Nanobody variants against a Parabacteroides RelE/StbE toxin

The target is a RelE/StbE family addiction module toxin from Parabacteroides.

Target sequence: MQVVWLDEAKVLFKEAISFGFLAFGEKAVIRFVDEVQRTNERLSVFPRLGKIEPALRGLKREYRSLVVHKNYKVIYYIDDDMVFIASFWSTRCNPNSLRSGIKKIR

Starting nanobody, numbered sequentially along the chain: EVQLVESGGGLVQPGGSLTLSCAASGFTFSDNTMAWYRQAPGKKRELVAGITTRGRTHYMDSVKGRFTISRDNAKNSVYLQMNSLRAEDTAVYYCAATLITTTEGVTGYSYWGQGTLVTVSS

Structure prediction before any mutation:
């Protein structure tokens, strides 16, 4: 199953990489990116691996989440036999901000 | 060709202030994490301050509260405001840009300026 990253997810991932480089150095960033790439591969084979995201109940789409790194998770949904990564979310952030950001995706 | 040109270095007394500037060209400035590094004689180059594309900042502990990094994407420039300067801040200061691309895998390239000397001395 193809994995497609939506624009907001790409922006958030790039920001996470940028901060990780400054705070933790290049080696940590390379490892972090490898974890994300492995997650993409897992979702391409097991698209329902992530749990249904509780913070996003009642929305139009069934959003799932999967922890990529101890402080980050991908937010995604399945449509047209594809996985759409809708957000790259810090688990330190308020879930209400996640819900508000996701509602803007149509 | 990528160019990073630092300016604003000089001789300053302890407790004084300086503003470093870095003018960038040859790449999409707004897509890059920018940073200031410094190197004192006989020491390894160290990260002083960095700023992400969305403006999130990071500082080494010894400069927190004294230095402020900022960027102006319209002018392709990054700045370091240095206040309350100390003798141990004496170093060559380098502007750096890190190009991170996700379309070709993650590739981090560091581009460096030639440096500007800051001397803090009585």
């Amino acid at each position: 199953m193809q994995v497609v990253w939506l624009d907001e997810a790409k922006v958030l991932f790039k920001e996470a990489i940028s901060f990780g480089f400054l705070a933790f150095g290049e080696k940590a960033v390379i490892r972090f990116v490898d974890e994300v790439q492995r997650t993409n591969e897992r979702l391409s084979v097991f698209p329902r691996l992530g749990k249904i995201e509780p913070a996003l109940r009642g929305l139009k789409r069934e959003y799932r989440s999967l922890v990529v790194h101890k402080n980050y998770k991908v937010i995604y949904y399945i449509d047209d036999d594809m996985v759409f990564i809708a957000s790259f979310w810090s688990t330190r952030c308020n879930p209400n901000s996640l819900r508000s950001g996701i509602k803007k995706i149509r | 060709e990528v160019q990073l040109v630092e300016s604003g270095g000089g001789l300053v007394q302890p407790g004084g202030s300086l503003t470093l500037s870095c003018a960038a060209s040859g790449f999409t400035f707004s897509d890059n994490t920018m940073a200031w590094y410094r190197q004192a004689p006989g020491k390894k180059r160290e990260l002083v301050a960095g700023i992400t594309t969305r403006g999130r900042t990071h500082y080494m502990d010894s400069v927190k509260g004294r230095f402020t990094i900022s960027r102006d994407n319209a002018k392709n420039s990054v700045y370091l405001q240095m206040n309350s300067l100390r003798a141990e801040d004496t170093a060559v200061y380098y502007c750096a840009a890190t190009l991170i691309t996700t379309t070709e895998g993650v590739t981090g390239y560091s581009y460096w300026g030639q440096g500007t000397l800051v001397t803090v001395s009585s």

All structures and binding effects described here come from computation, not from measurement.

Round 1. Predicted affinity after the binder swaps Thr52→Tyr and Arg56→Tyr stands below that of the starting design. In CDR2, Thr52 hydrogen-bonds to target Glu15 and fits against Glu15, Ser18 and Phe19, while binder Arg56 also lies on Phe19. The variant has no reliable placement on the target. Two rings may crowd this patch, but their effects cannot be separated, and neither is kept.

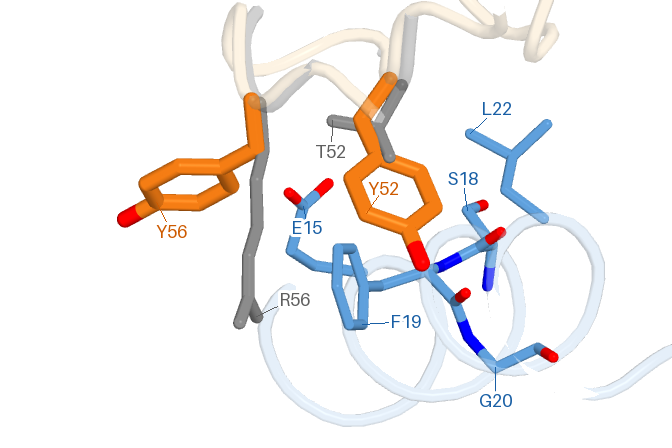
Thr52→Tyr and Arg56→Tyr are overlaid on the earlier pose, with old side chains in gray, new ones in orange and target residues, including Glu15, Ser18 and Phe19, in blue. Each close-up shows one of several predicted models, with close polar atoms joined by dashes; some don't hold up in repeat predictions, and the text doesn't count them.

Round 2. After Ser110→Leu, the binder is expected to bind more loosely. Ser110, in CDR3, has no lasting contact with the target, yet the leucine variant cannot be docked with confidence. The contacts do not explain the loss, and serine stays.

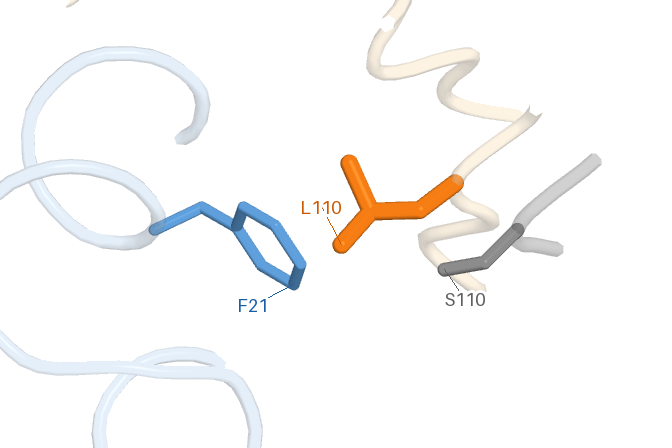
Ser110→Leu is shown with target Phe21.

Round 3. The binder bearing Arg56→Phe is predicted to underperform the starting design. Arg56 rests against target Phe19, where a second aromatic ring could in principle stack, but the modelled binding mode becomes uncertain. A flexible, charged side chain may suit this CDR2 position better than a rigid ring. Arginine is retained.

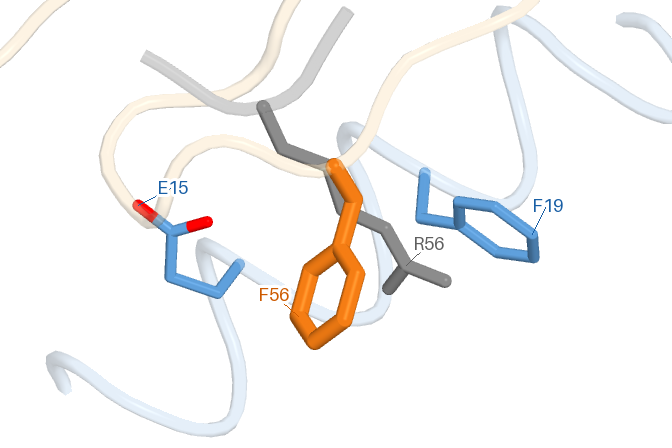
Arg56→Phe is shown with target Glu15 and Phe19.

Round 4. Computed affinity after Arg56→Val and His58→Tyr falls below that of the starting design. The original CDR2 pair covers a nonpolar stretch of target helix, with Arg56 on Phe19 and His58 on Leu22 and Ala23. Shortening one side chain while enlarging the other leaves no well-defined complex. Either swap could be responsible, and both are dropped.

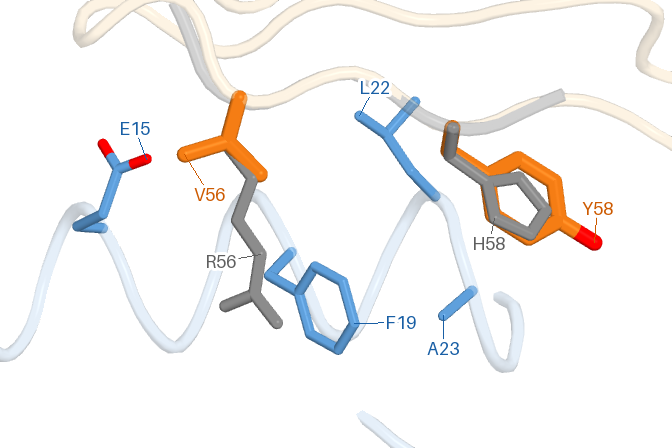
Arg56→Val and His58→Tyr appear with target Glu15, Phe19, Leu22 and Ala23.

Round 5. After Arg54→Leu, the binder is predicted to bind tighter. In CDR2, Arg54 lies against target Val11 and Glu15 without forming a salt bridge. Leu54 still contacts Glu15 and also hydrogen-bonds to it through the binder backbone. A positive charge therefore seems unnecessary here, and leucine may let the loop settle more favorably beside the glutamate. This variant becomes the best design so far.

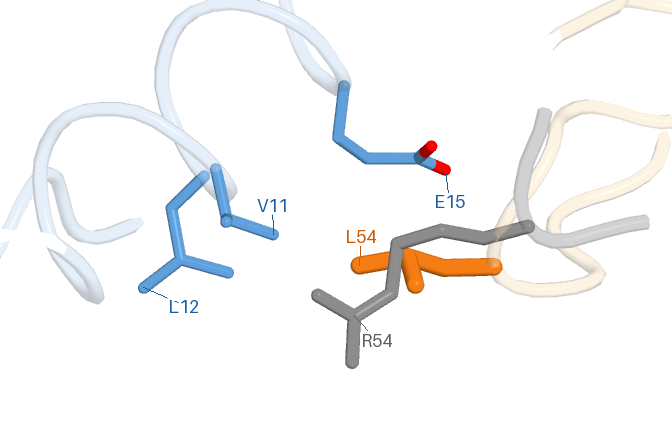
Arg54→Leu is shown with target Val11, Leu12 and Glu15.

Round 6. The binder bearing Leu54→Arg and Thr57→Phe underperforms the best design so far in the prediction. The restored arginine forms a salt bridge with target Glu8 but lacks the backbone hydrogen bond to Glu15. Position 57 only grazes target Phe19 with either side chain, and the backbone of binder Asp31 gains a hydrogen bond to target Lys14. The result agrees with the preference for leucine in round 5, although Phe57 may contribute. Leu54 and Thr57 stay.

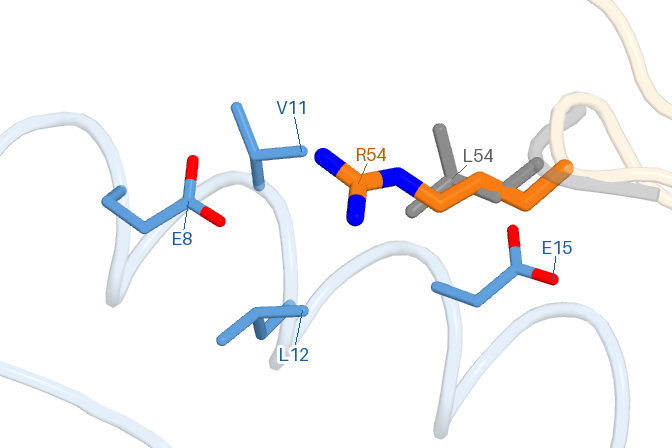
Leu54→Arg is shown with target Glu8, Val11, Leu12 and Glu15.

Round 7. Modelled affinity after Ile100→Gln stands below that of the best design so far. Ile100, in CDR3, sits against target Ile17, Ser18 and Phe21, whereas glutamine holds no consistent contact. Binder Leu99 now meets Phe21, without making up the difference. A polar amide probably matches this largely hydrophobic patch poorly, and isoleucine is kept.

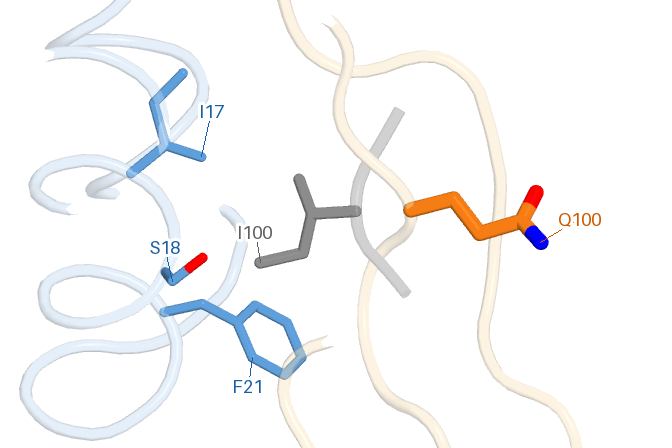
Ile100→Gln appears with target Ile17, Ser18 and Phe21.

Round 8. After His58→Glu, the binder is expected to bind more loosely. His58 contacts target Leu22 and Ala23, while glutamate contacts Phe19 and Leu22. The binder's framework residue Leu47 also loses its contact with Leu22. Placing a carboxylate against nonpolar side chains is a plausible cost, as is the lost framework packing. The swap is discarded.

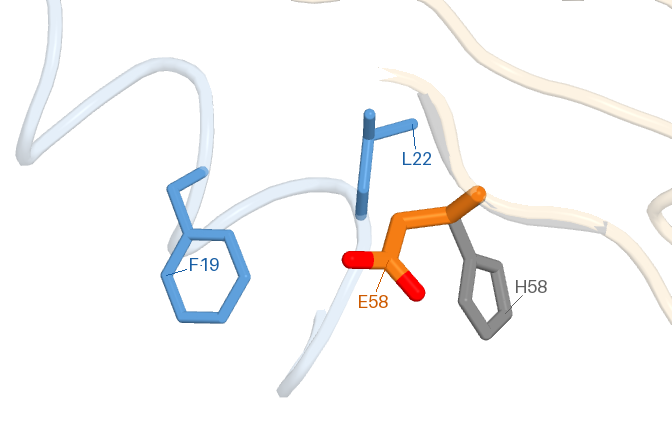
His58→Glu is shown with target Phe19 and Leu22, with the old binder overlaid on the new pose.

Round 9. The binder bearing Gly108→Phe is predicted to outperform the best design so far by a wide margin. Gly108, in CDR3, scarcely reaches target Phe21, but the new ring packs against Phe21, Glu26, Val29 and Ile30. Other loop contacts shift: binder Thr102 gains target Val33, binder Val106 trades target Phe21 for Ile30, and binder Ile100 leaves target Ser18. The ring probably covers a mostly hydrophobic surface that glycine, lacking a side chain, leaves open. Phe108 is carried forward with Leu54.

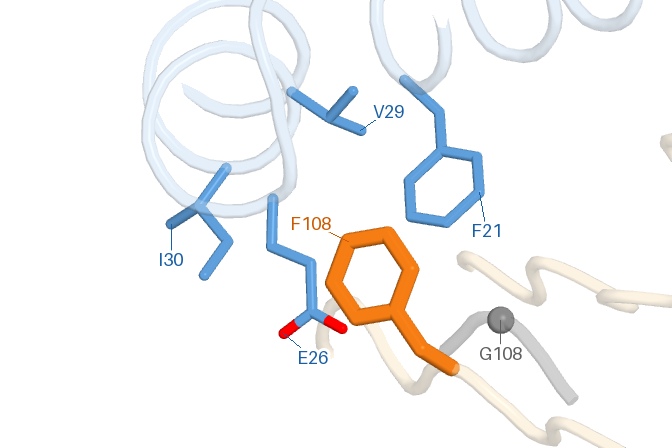
Gly108→Phe is shown with target Phe21, Glu26, Val29 and Ile30.

Round 10. Predicted affinity after Thr98→Ser stands far below that of the best design so far. Thr98, in CDR3, presses against target Phe21, while serine, which lacks its methyl group, hardly makes contact. Binder Thr102 and Val106 also lose target Val33 and Ile30, respectively. This suggests that one methyl group both packs on the target and helps position the loop. Threonine stays.

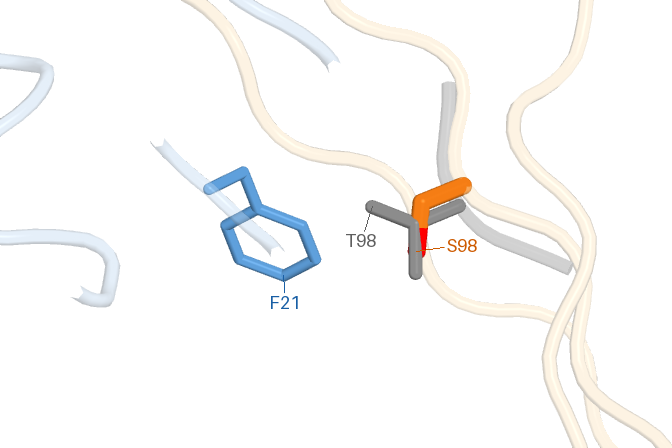
Thr98→Ser is shown with target Phe21.

Round 11. After Gly50→Leu and Thr98→Ser, the binder is expected to bind much more loosely. Beforehand, Gly50 in CDR2 just brushes target Leu22 and Thr98 rests on target Phe21; afterwards, no dependable pose emerges. Leucine may have too little room, but Ser98 alone already causes a large predicted loss, so the cost of Leu50 is unresolved. Both swaps are dropped.

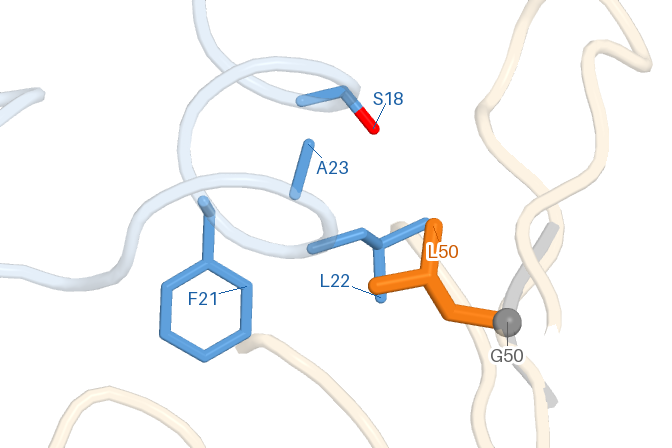
Gly50→Leu is overlaid on the earlier pose with target Ser18, Phe21, Leu22 and Ala23.

Round 12. The binder bearing Thr98→Ala is computed to fall far short of the best design so far. Like serine, alanine makes only glancing contact with target Phe21, and the same CDR3 contacts with target Ile30 and Val33 disappear. A smaller residue thus fares poorly with or without a hydroxyl, which points to threonine's branched shape as the useful feature. Thr98 is retained.

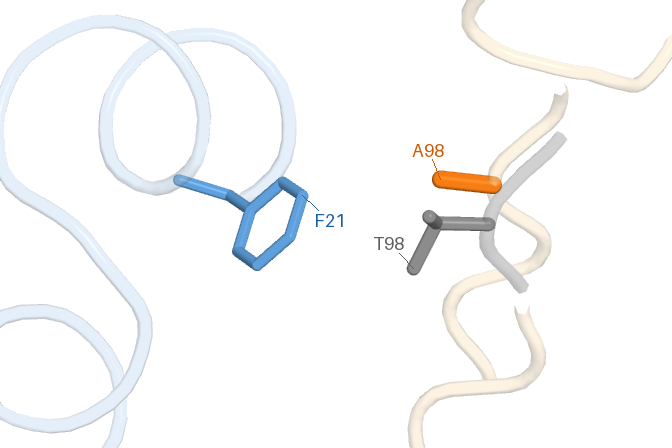
Thr98→Ala is shown with target Phe21.

Round 13. Modelled affinity after Thr102→Trp stands about level with that of the best design so far. Thr102, in CDR3, contacts target Val33. Tryptophan keeps that contact and extends over target Phe13, Lys14 and Ile17, while binder Asp31 gains a salt bridge with Lys14. The contacts do not explain why this broader footprint brings no clear benefit. The swap is not adopted.

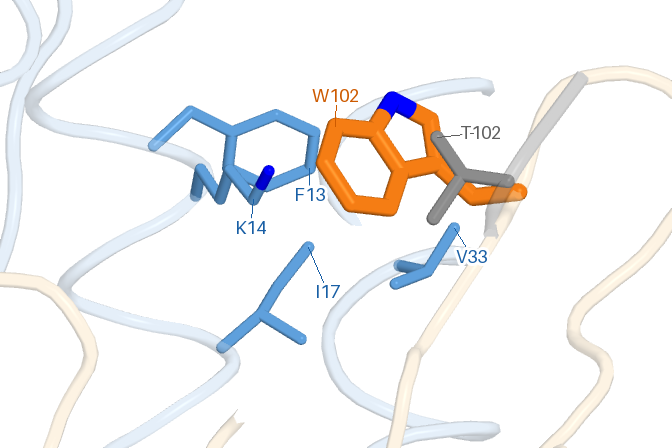
Thr102→Trp appears with target Phe13, Lys14, Ile17 and Val33.

Round 14. After Arg56→Leu and Thr98→Tyr, the binder is predicted to bind more loosely. Leu56 preserves the contact with target Phe19 and removes a positive charge near target Arg92. Tyr98 still meets target Phe21, and binder His58 gains a hydrogen bond to the backbone of target Leu22. These contacts offer no evident reason for the decline, which cannot be assigned to either swap alone. Neither is kept.

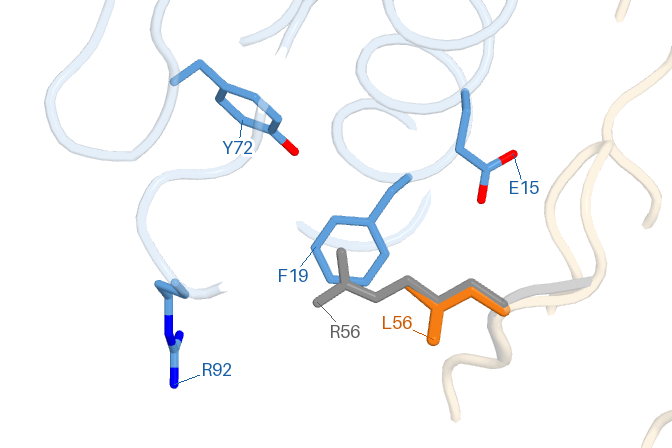
Arg56→Leu is shown with target Glu15, Phe19, Tyr72 and Arg92.

Round 15. The binder bearing Phe108→Asp greatly underperforms the best design so far in the prediction. Aspartate gives up the ring's contacts with target Phe21, Val29 and Ile30, and lies only against the similarly charged Glu26. Lost hydrophobic packing and charge repulsion probably both contribute, and a new salt bridge between binder Asp31 and target Lys14 does not compensate. Phe108 stays.

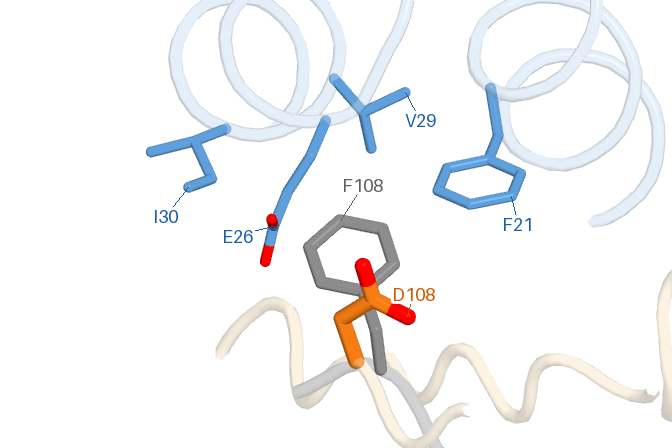
Phe108→Asp is shown with target Phe21, Glu26, Val29 and Ile30.

Round 16. Computed affinity after Thr52→Lys stands far below that of the best design so far. Thr52 hydrogen-bonds to target Glu15 and nestles against Ser18 and Phe19. Although lysine could in principle pair with the glutamate, the variant has no reliable binding mode. The site probably needs a compact side chain, a reading also consistent with the tyrosine variant in round 1. Threonine is kept.

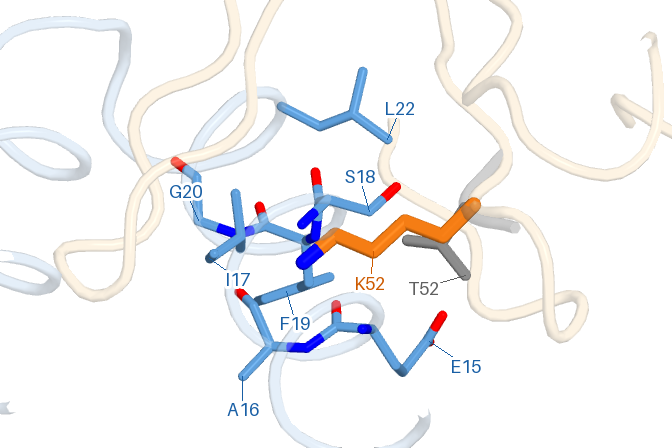
Thr52→Lys is overlaid on the earlier pose with target residues including Glu15, Ser18 and Phe19.

Round 17. After Thr53→Leu and Leu54→Phe, the binder is expected to bind tighter. In CDR2, Thr53 hydrogen-bonds to target Glu15 and, through its backbone, to Ser18. Leu53 instead packs against target Lys14 and Ser18 and offers its backbone to Glu15. Phe54 keeps the contacts that leucine makes with target Val11 and Glu15, including the backbone hydrogen bond. Larger nonpolar side chains may cover the helix better while the backbone satisfies the glutamate, though neither swap can be credited separately. Both are carried forward.

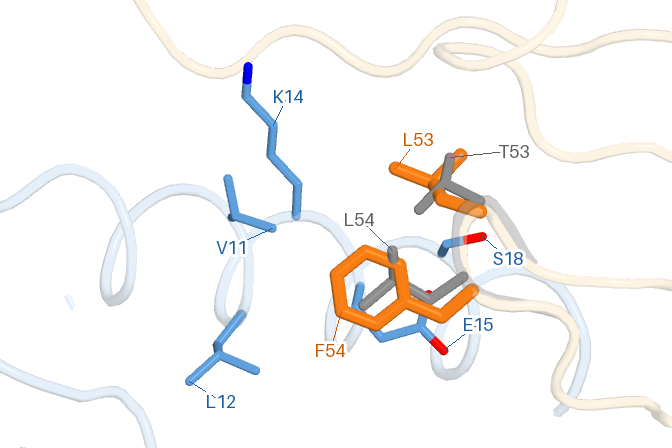
Thr53→Leu and Leu54→Phe appear with target Val11, Leu12, Lys14, Glu15 and Ser18.

Round 18. The binder bearing His58→Leu is predicted to perform much like the best design so far. Leucine keeps the contact with target Ala23 and exchanges Leu22 for Phe19. Binder Leu47 also loses target Leu22, while the backbone of binder Leu53 gains a hydrogen bond to target Ser18. Because Leu47 loses the same contact in round 8, the decline there more plausibly reflects glutamate's charge. His58 is retained.

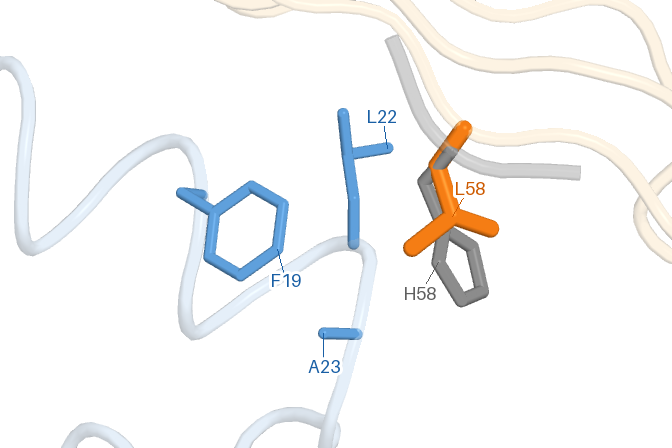
His58→Leu is shown with target Phe19, Leu22 and Ala23.

The best design overall differs from the start by Thr53→Leu, Arg54→Phe and Gly108→Phe. Its predicted binding is far better than that of the starting nanobody, and its interface is modelled with confidence.

Final sequence: EVQLVESGGGLVQPGGSLTLSCAASGFTFSDNTMAWYRQAPGKKRELVAGITLFGRTHYMDSVKGRFTISRDNAKNSVYLQMNSLRAEDTAVYYCAATLITTTEGVTFYSYWGQGTLVTVSS

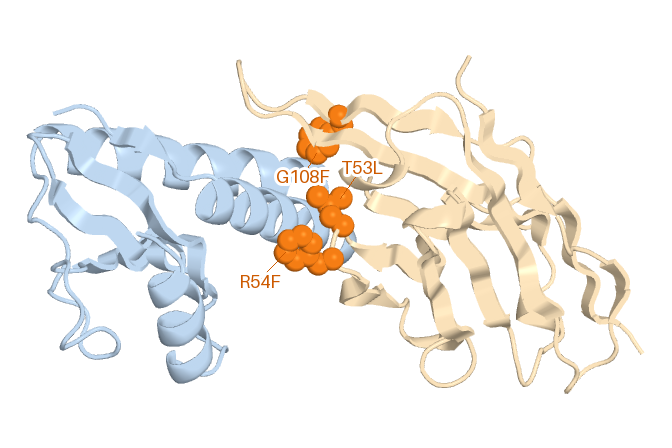
The final complex is shown with the target in pale blue, the binder in pale orange and the side chains that differ from the start as orange spheres.

The predictions favor a binder whose CDR3 covers the hydrophobic helical surface formed by target Ile17, Phe21, Val29, Ile30 and Val33. Phenylalanine at binder position 108 gives the largest gain. Position 98 prefers threonine against target Phe21, and position 100 prefers nonpolar isoleucine to glutamine. Binder Val106 and Thr102 complete the patch, and enlarging the latter to tryptophan adds no clear advantage.

Along the target helix from Val11 to Ala23, the predictions favor compact hydrogen-bonding residues flanked by nonpolar packing. Binder Thr52 bonds to target Glu15, and binder Thr33, in CDR1 and never varied, bonds to target Ser18. The hydrophobic pair at positions 53 and 54 lies on the helix while its backbone engages Glu15. Arginine remains the best-supported choice at 56, against target Phe19, and position 58 accepts histidine or leucine beside target Ala23.

The changes to avoid, according to these predictions, are a long or bulky side chain at binder position 52, phenylalanine at 56, a smaller residue at 98, a polar amide at 100, leucine at 110, and a negative charge at 58 or 108. Added salt bridges accompany no improvement in this series, whereas every predicted gain comes with nonpolar side chains placed against the target's helices.